User: The target is an EthD domain-containing protein.

Target sequence: MATLLTLLYPIPAAGAATFDVDYYLNKHIPLARDAWSKYGLTKWSVVKLSPDTGYALQTIMFWDSPQSLGKAMQEAGAEVMGDLKNFSTEKPVVIQGVIAAGNMD

Starting antibody Fv, numbered sequentially along each chain: VH: QVQLLESGGKLVKPGGSLRLSCAASGFTSSNSLMIWIRQAPGKGLEWISYIDSSSDIKIYADSLMGRFTISRDNAKNSLYLQMNSLRTEDTAVYYCARFDRDEDPPYGRYTIKRHWGQGTLVTVSS VL: DIVMTQSPLSLPVTPGEPASISCRSSQSLLYRDGNNYLEWYLQKPGQSPQLLIYLASNRASGVPDRFSGSGSGTDFTLKISRVEAEDAGVYYCMQAVQPTLTFGGGTKVEIK

Structure prediction before any mutation:
């Protein structure tokens, strides 16, 4: 069953810090793609969100199965998650689920 | 040395429009919030709006949403405030500010920096 | 929005004496990273505001050590151990814990 992983990065407190979008797109995303593509990551997108949502940025990742996602996290998750400190002062909200319907080829 | 210089403040009639500018120079960090703050004569400070470095996040004070628009031109190192439907209570000195954070050794430590311009006076009067 | 209440509104001080300014917030300024996002500013006559204290207790660069900040949650204090003539002006607290910013009403410090 195809699995969706969603990461939501909140708009930080005005005093806390900014999110380094350039590093995220040009360094972090390639790191994650390279680390996880052999574990069944099939598609991904990064979405800049409207500020009225309370979130700045959303990353959507498609996986062959929950087992593929689980193995990716177990085998290479520390490398990818360890890079968080280089672009964000806050952890994202992480949501996963099995795709019930869609037409994403 | 960081320098911020506001311009465009003048006398405007109620219902009018005005665009303020802020020229910024001397900073080394690309990640910053650029901010408009105002101070009515003899009154305290009131935050208006801020914009992040990529112009993806634009936040406005609730009472002013819809009348004012913040924008930024990174090629010119400039911040703008478009003010429409001006009211007499919008009379104030308008400050441009920059909120920065510098990483300091050792790793994981940082210094908060705040830079303010000199202000530009907007008067809304019949 | 979080309401920021300062006291006193006016504070006449004899040079060399201590001064204390209170700031109270309607909601906690403690953020999920463990920091209190409260800043103190001084606006000297005819000047723009300047940062004195960030994260409730950290002195900004170049700020004399006679300035100190303390407090947590909703109650914060700025202390000046020995007031000098150049300390005259209006002091503001500001919360930066939300995506929005809110200032206190100000405390005017006058040197007698």
């Amino acid at each position: 069953m195809a699995t969706l992983l969603t990461l939501l990065y909140p708009i930080p407190a005005a005093g806390a810090a900014t999110f380094d979008v350039d590093y995220y797109l040009n360094k972090h995303i390639p790191l994650a793609r390279d680390a996880w593509s052999k574990y069944g990551l099939t598609k991904w997108s990064v979405v800049k969100l409207s500020p009225d949502t309370g979130y700045a940025l959303q990353t959507i990742m498609f996986w062959d199965s929950p087992q593929s996602l689980g193995k990716a996290m177990q085998e290479a998750g520390a490398e990818v998650m360890g890079d968080l400190k280089n672009f964000s002062t806050e952890k994202p909200v992480v949501i996963q689920g099995v795709i019930a319907a869609g037409n994403m080829d | 040395q960081v320098q911020l210089l506001e311009s465009g403040g003048k006398l405007v009639k109620p219902g009018g429009s005005l665009r303020l500018s802020c020229a910024a120079s001397g900073f080394t960090s690309s990640n910053s919030l650029m901010i408009w703050i105002r101070q009515a004569p003899g009154k305290g400070l009131e935050w208006i709006s801020y914009i992040d470095s990529s112009s993806d996040i634009k936040i406005y004070a609730d009472s002013l949403m819809g009348r004012f628009t913040i924008s930024r031109d990174n090629a010119k190192n400039s911040l703008y405030l478009q003010m429409n439907s001006l009211r007499t209570e919008d009379t104030a000195v308008y400050y441009c500010a920059r909120f920065d954070r510098d990483e300091d050794p050792p790793y994981g430590r940082y210094t908060i920096k705040r830079h303010w311009g000199q202000g530009t006076l907007v008067t809304v009067s019949s | 929005d979080i309401v920021m209440t300062q006291s006193p509104l006016s504070l006449p001080v004899t040079p060399g004496e201590p001064a204390s300014i209170s700031c109270r917030s309607s909601q906690s300024l403690l953020y999920r990273d463990g920091n209190n996002y409260l800043e103190w500013y001084l606006q000297k006559p005819g000047q723009s505001p300047q940062l004195l204290i960030y994260l409730a207790s950290n002195r900004a660069s170049g700020v004399p050590d006679r300035f100190s900040g303390s407090g947590s949650g909703t109650d914060f204090t700025l202390k000046i151990s020995r007031v000098e003539a150049e300390d005259a002006g209006v002091y503001y607290c500001m919360q930066a814990v939300q995506p929005t910013l809110t200032f206190g009403g100000g405390t005017k410090v006058e040197i007698k």

Expert: Every structure and binding outcome here comes from computation, not from experiment.

User: What does light Q98K do?

Expert: It is predicted to be deleterious, so the starting design remains the parent. Light Gln98, in CDR-L3, forms a backbone-to-backbone hydrogen bond with target Ala14. The mutant cannot be placed reliably on the target. Lysine could in principle make the same backbone bond, so that contact does not explain the loss.

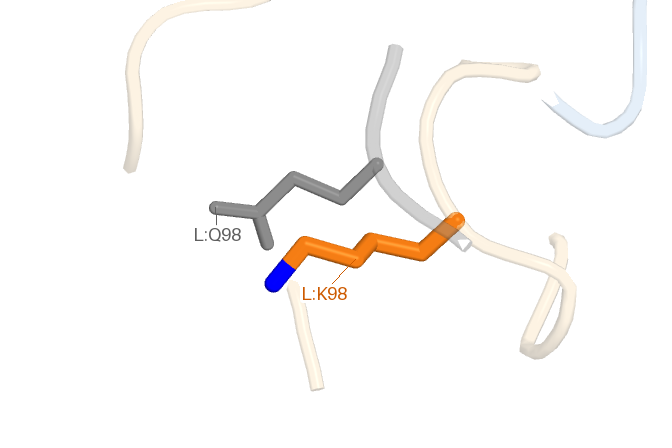
Light Q98K, with the old side chain gray and the new one orange; target residues, blue in close-ups, are too distant to appear here. Here and below, any dashes link polar atoms that lie close in one sampled model; the discussion ignores those that don't recur across predictions.

User: What about light R32L + Y37N?

Expert: Predicted affinity falls sharply. In the parent's CDR-L1, Arg32 forms a salt bridge with target Glu90, and Tyr37 lies against target Gly15 and Ala16. The mutant has no dependable binding geometry. Leucine lacks the charge and asparagine lacks the broad ring, so either mutation could be responsible.

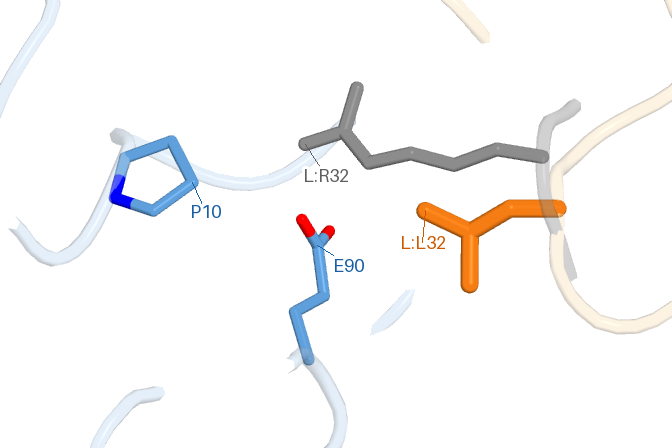
Light R32L, superimposed on the parent's pose, with target Pro10 and Glu90.

User: How does heavy I59P + light Y31H fare?

Expert: It underperforms in silico. Light Tyr31, in CDR-L1, rests against target Ala13 and Glu90, hydrogen bonding to the alanine's backbone and to the glutamate. Heavy Ile59, in CDR-H2, only grazes target Ile11 and Pro51. The new contacts are uncertain, but histidine may be too short to replace tyrosine, and proline may distort the heavy chain's backbone.

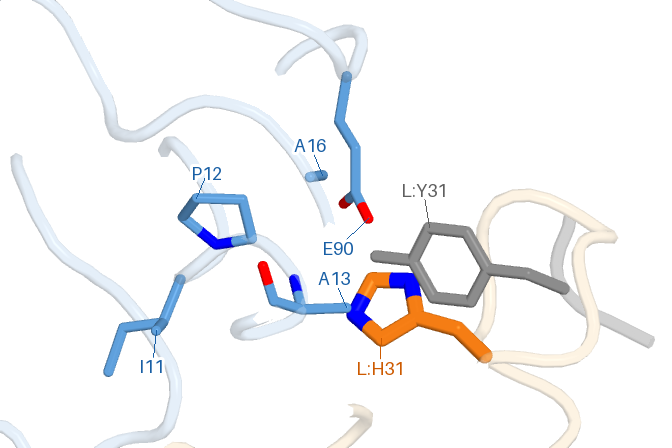
Light Y31H beside target Ile11, Pro12, Ala13, Ala16 and Glu90.

User: And heavy Y110P + R114Y?

Expert: This pair is predicted to be deleterious. Both sit in CDR-H3, where Tyr110 has no persistent target contact and Arg114 just brushes target Gly15. Such sparse contacts explain little, and the mutant's placement is unresolved. A change in loop shape is one possible cause.

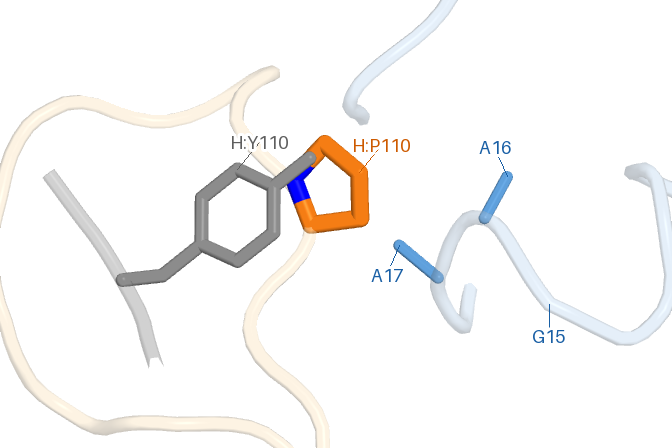
Heavy Y110P, overlaid on the parent's pose, with target Gly15, Ala16 and Ala17.

User: What happens with heavy I59P + light P99L?

Expert: The mutant underperforms by a wide margin in silico. Light Pro99, in CDR-L3, sits against target Ile11, while heavy Ile59 is peripheral. No reliable complex emerges for the mutant. Leucine is hydrophobic too, but it lacks the ring that may hold CDR-L3 in shape. The new heavy-chain proline could also contribute.

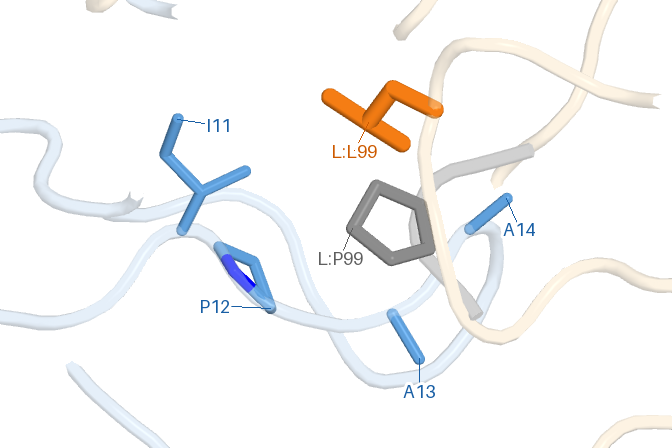
Light P99L with target Ile11, Pro12, Ala13 and Ala14.

User: What is the prediction for heavy L33A + R101T?

Expert: Computed affinity falls steeply. Heavy Leu33, in CDR-H1, contacts target Ala14 and Thr18. Heavy Arg101, in CDR-H3, hydrogen bonds to the backbone of target Ala16 and leans on target Ala17. Both replacements are shorter and may fail to reach this target loop, although the mutant's model is too uncertain to show it.

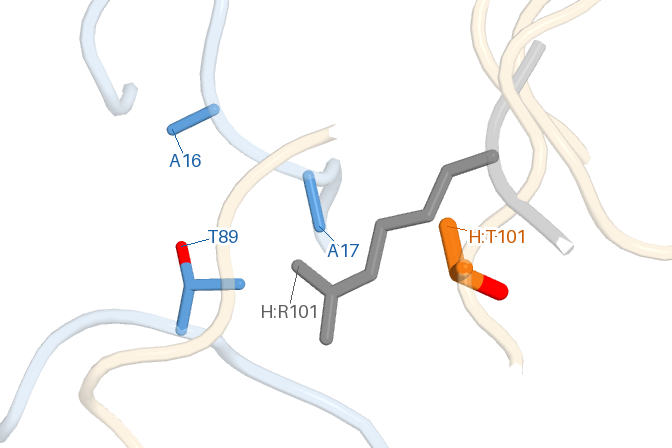
Heavy R101T with target Ala16, Ala17 and Thr89.

User: How about heavy S32N + Y107E?

Expert: It is predicted to be neutral, and the parent stays. Heavy position 32, in CDR-H1, skims target Thr18 as either serine or asparagine. In CDR-H3, Tyr107 lies against target Lys85, whereas glutamate finds no lasting partner. Elsewhere, heavy Asn31 and Arg114 gain hydrogen bonds to the backbones of target Thr18 and Gly15, respectively, which may offset that loss.

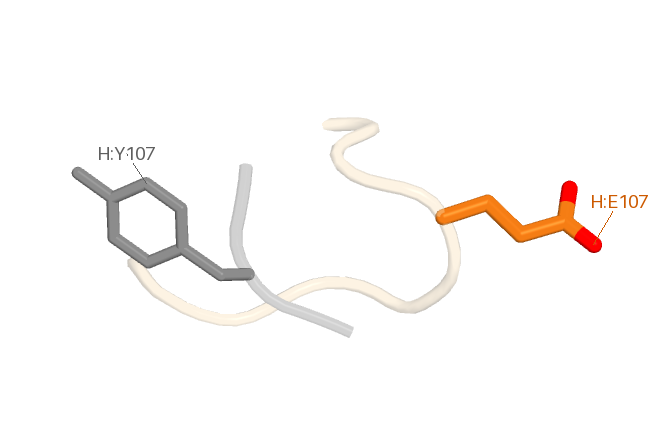
Heavy Y107E, with the parent overlaid on the mutant's pose and no target residue near enough to draw.

User: What comes of heavy L33N + light P99I?

Expert: It is predicted to be strongly deleterious, and its position on the target is unclear. Asparagine puts a polar amide where heavy Leu33 meets target Ala14 and Thr18. Isoleucine removes the backbone constraint of light Pro99 beside target Ile11. Lost hydrophobic contact, altered loop shape or both could account for the drop.

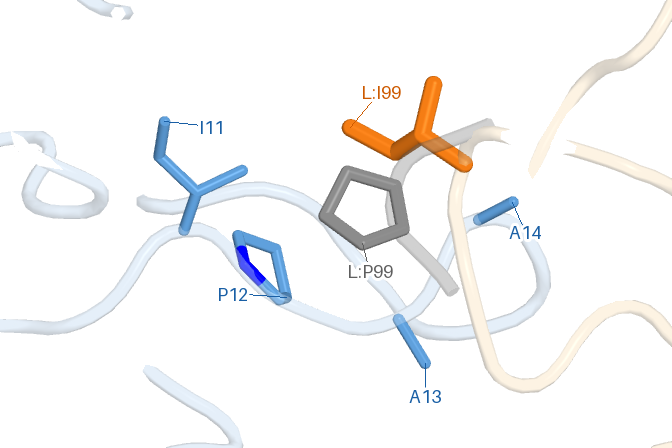
Light P99I alongside target Ile11, Pro12, Ala13 and Ala14.

User: What does heavy D56F do?

Expert: Predicted affinity rises, and this mutant becomes the parent. Heavy Asp56, in CDR-H2, touches target Lys48 and forms a salt bridge with it. Phenylalanine gives up that charge pairing but settles against target Val21, Lys48, Ala56 and Leu57, while its backbone hydrogen bonds to the lysine. This patch is largely nonpolar, including the lysine's hydrocarbon stem, so covering it with a ring is probably worth more than the salt bridge.

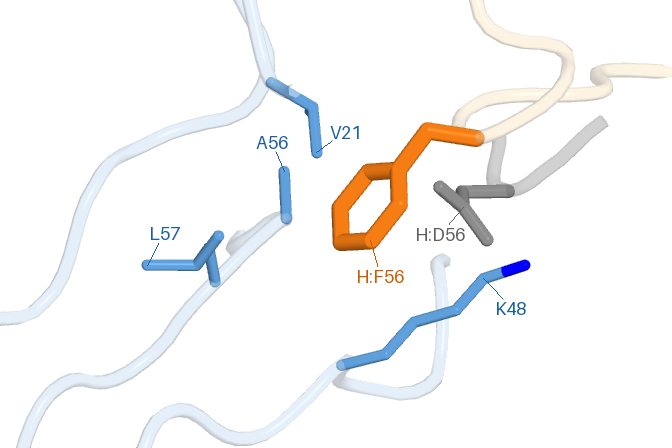
Heavy D56F with target Val21, Lys48, Ala56 and Leu57.

User: And heavy L33I + I59L?

Expert: Predicted affinity is essentially unchanged, so neither mutation is kept. Heavy Ile33 preserves leucine's contacts with target Ala14 and Thr18. Heavy Leu59 sits more fully against target Pro51, which isoleucine only brushes. These positions appear to tolerate an exchange between hydrophobic side chains of similar size.

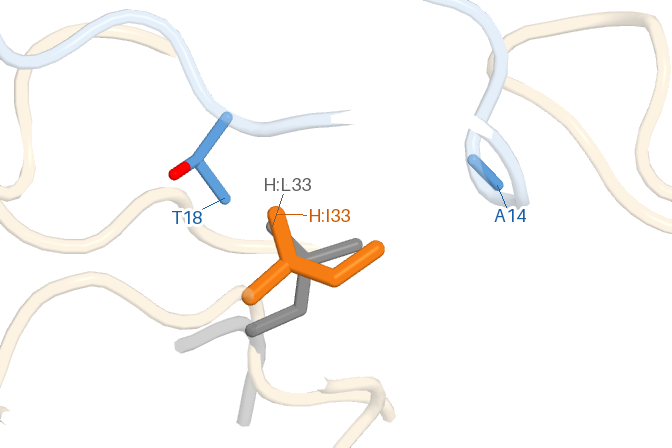
Heavy L33I with target Ala14 and Thr18.

User: How does heavy N31H compare?

Expert: It performs about like the parent in silico and is not carried forward. Heavy Asn31, in CDR-H1, hydrogen bonds to target Thr18. Histidine instead rests against target Asp20 and hydrogen bonds there, apparently trading one polar contact for another of similar value.

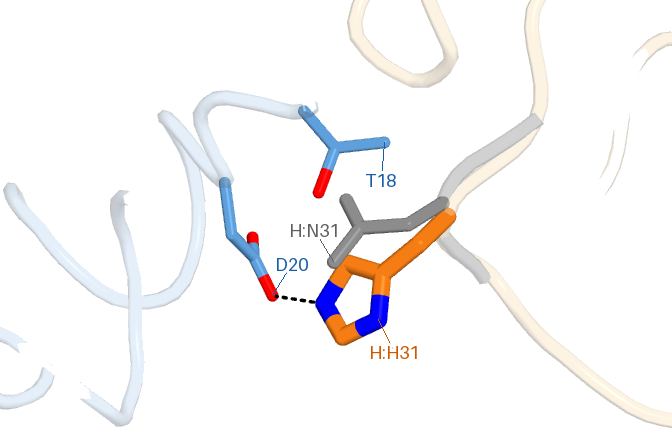
Heavy N31H near target Thr18 and Asp20.

User: What about light N36T + A96L?

Expert: The pair outperforms the parent in silico, and both mutations are carried forward. Light Ala96, in CDR-L3, makes backbone-to-backbone hydrogen bonds with target Ala14 and Gly15. Leucine keeps them and adds packing against the same residues, whose small size leaves room for a close approach. Light position 36, in CDR-L1, has no sustained target contact before or after. Leucine is thus the likelier contributor, but no mutant separates the two.

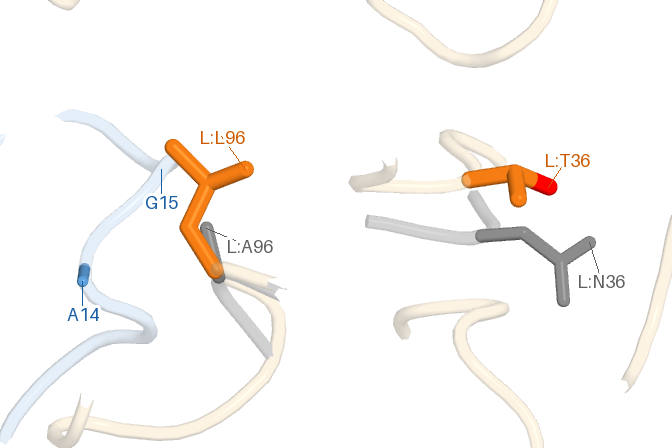
Light A96L and N36T with target Ala14 and Gly15.

User: What happens with heavy F56D + light Q98K?

Expert: Predicted affinity falls. Heavy Asp56 regains the salt bridge with target Lys48 and still touches target Val21, but the ring's contacts with target Ala56 and Leu57 disappear. Light Lys98 retains the backbone bond to target Ala14. Heavy Asn31 gains contact with target Ala17 and a hydrogen bond to the backbone of target Thr18, apparently without making up the difference. Both mutations may carry a cost, given their earlier results.

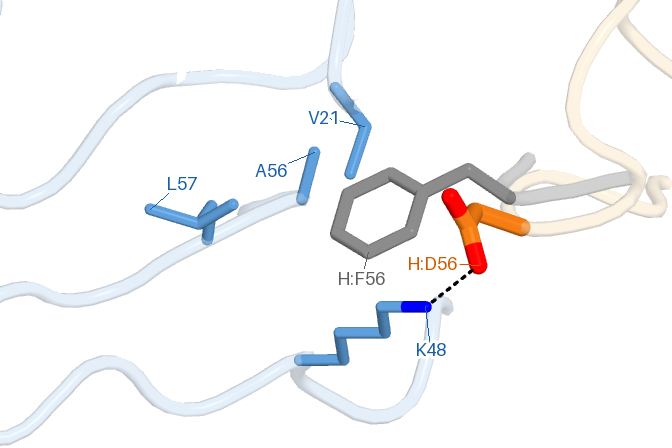
Heavy F56D with target Val21, Lys48, Ala56 and Leu57.

User: How does light R32S + V97N fare?

Expert: It is predicted to be beneficial and becomes the parent. Light Ser32 replaces arginine's salt bridge to target Glu90 with a hydrogen bond. Light position 97, in CDR-L3, only grazes target Ala13 as either valine or asparagine. Light Tyr31 gains contact with target Ala16, while heavy Phe56 loses its backbone bond to target Lys48 and heavy Ile57 loses its packing against target Ala56. These mixed changes do not clearly explain the gain, and neither mutation can be credited alone.

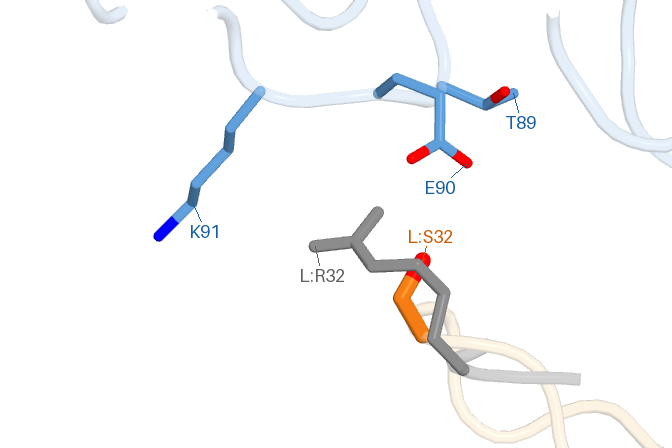
Light R32S with target Thr89, Glu90 and Lys91.

User: What does heavy F56D do by itself?

Expert: It underperforms severely in silico. Heavy Asp56 restores the salt bridge with target Lys48 but gives up phenylalanine's contacts with target Val21, Ala56 and Leu57. Heavy Leu33 also loses its packing against target Thr18. This isolated reversal supports the inference that nonpolar coverage matters more here than charge pairing.

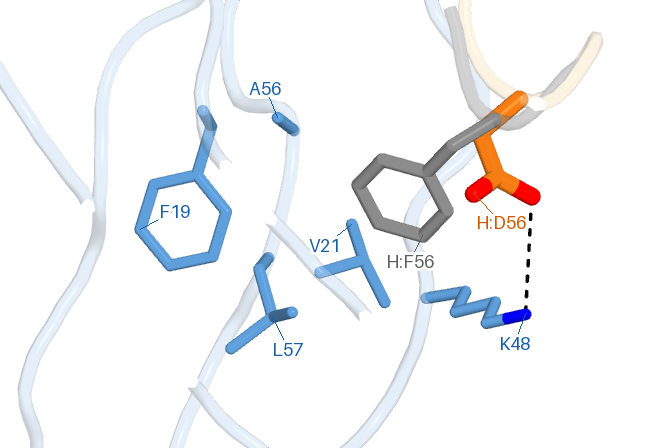
Heavy F56D beside target Phe19, Val21, Lys48, Ala56 and Leu57.

User: And heavy L33Q + light P99E?

Expert: Modelled affinity falls. Heavy Gln33 only skims target Ala14 and Thr18, where leucine fits closely. Light Glu99 exchanges proline's contact with target Ile11 for glancing contacts from Ile11 through Ala14. Heavy Tyr50 also loses its packing against target Ala14, although heavy Ile57 regains target Ala56. Polar side chains seem a poor match for this mostly nonpolar loop.

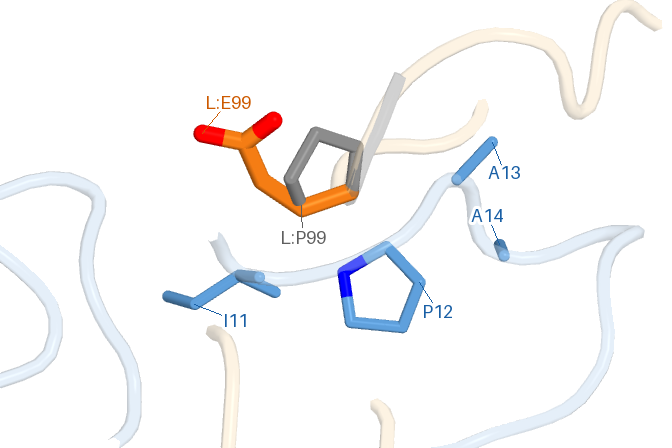
Light P99E with target Ile11, Pro12, Ala13 and Ala14.

User: What is the prediction for heavy F56D + light Y37F?

Expert: The pair is predicted to be deleterious, and the parent stays. Heavy Asp56 again trades the nonpolar patch for a salt bridge with target Lys48. Light Phe37 keeps tyrosine's contacts with target Gly15 and Ala16. Heavy Arg101 gains a hydrogen bond to the backbone of target Ala16, and both it and heavy Tyr107 now meet target Ala17. The drop is smaller than for heavy F56D alone, so light Y37F may partly compensate, but its effect alongside heavy Phe56 is unknown.

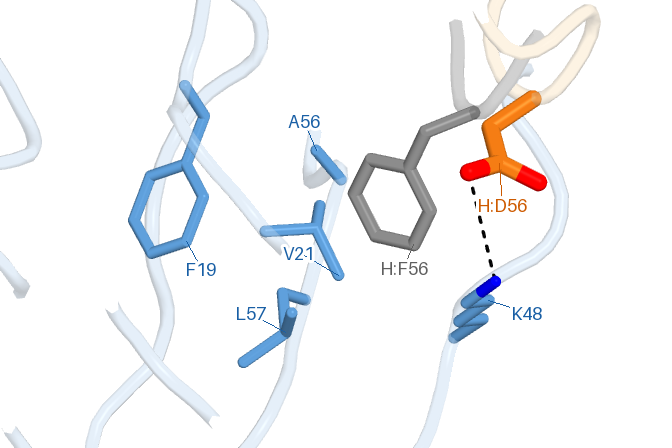
Heavy F56D near target Phe19, Val21, Lys48, Ala56 and Leu57.

User: Which design is best overall, and what does this target want from a binder?

Expert: The best design carries heavy D56F and light R32S + N36T + A96L + V97N. It far outperforms the starting design in silico, with moderate confidence in its modelled interface.

Final sequence: VH: QVQLLESGGKLVKPGGSLRLSCAASGFTSSNSLMIWIRQAPGKGLEWISYIDSSSFIKIYADSLMGRFTISRDNAKNSLYLQMNSLRTEDTAVYYCARFDRDEDPPYGRYTIKRHWGQGTLVTVSS VL: DIVMTQSPLSLPVTPGEPASISCRSSQSLLYSDGNTYLEWYLQKPGQSPQLLIYLASNRASGVPDRFSGSGSGTDFTLKISRVEAEDAGVYYCMQLNQPTLTFGGGTKVEIK

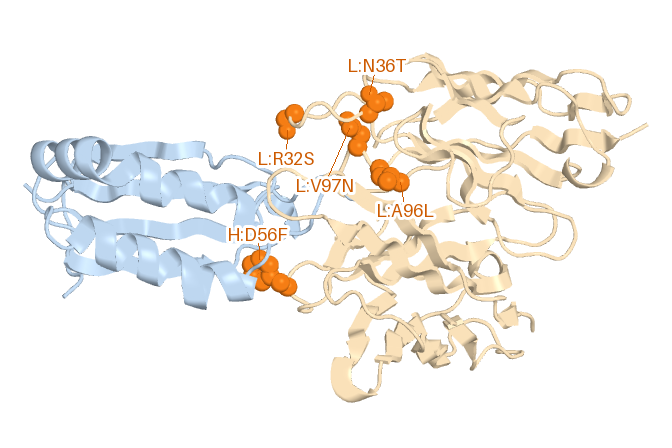
The whole final complex, with the target pale blue, the binder pale orange and side chains that differ from the start as orange spheres.

The predictions favor a close fit around the target loop from Ile11 to Thr18, whose small residues leave its backbone accessible. Light positions 96 and 98 bond to that backbone through their own, with light Tyr31 and heavy Arg101 adding further hydrogen bonds. Around them, the favored packing comes from leucine or isoleucine at heavy 33, aromatic rings at heavy 50 and light 37, proline at light 99, and leucines at light 96 and 101.

The clearest predicted preference is for phenylalanine over aspartate at heavy 56, covering target Val21, Lys48, Ala56 and Leu57. At target Glu90, hydrogen bonds from light Tyr31 and Ser32 appear sufficient without a salt bridge.

The predictions argue against aspartate at heavy 56 and lysine at light 98. Less certainly, because the evidence comes from paired mutations, they also disfavor small or polar residues at heavy 33, replacing light Pro99, introducing proline at heavy 59 or 110, and shrinking light Tyr31 to histidine, light Tyr37 to asparagine or heavy Arg101 to threonine.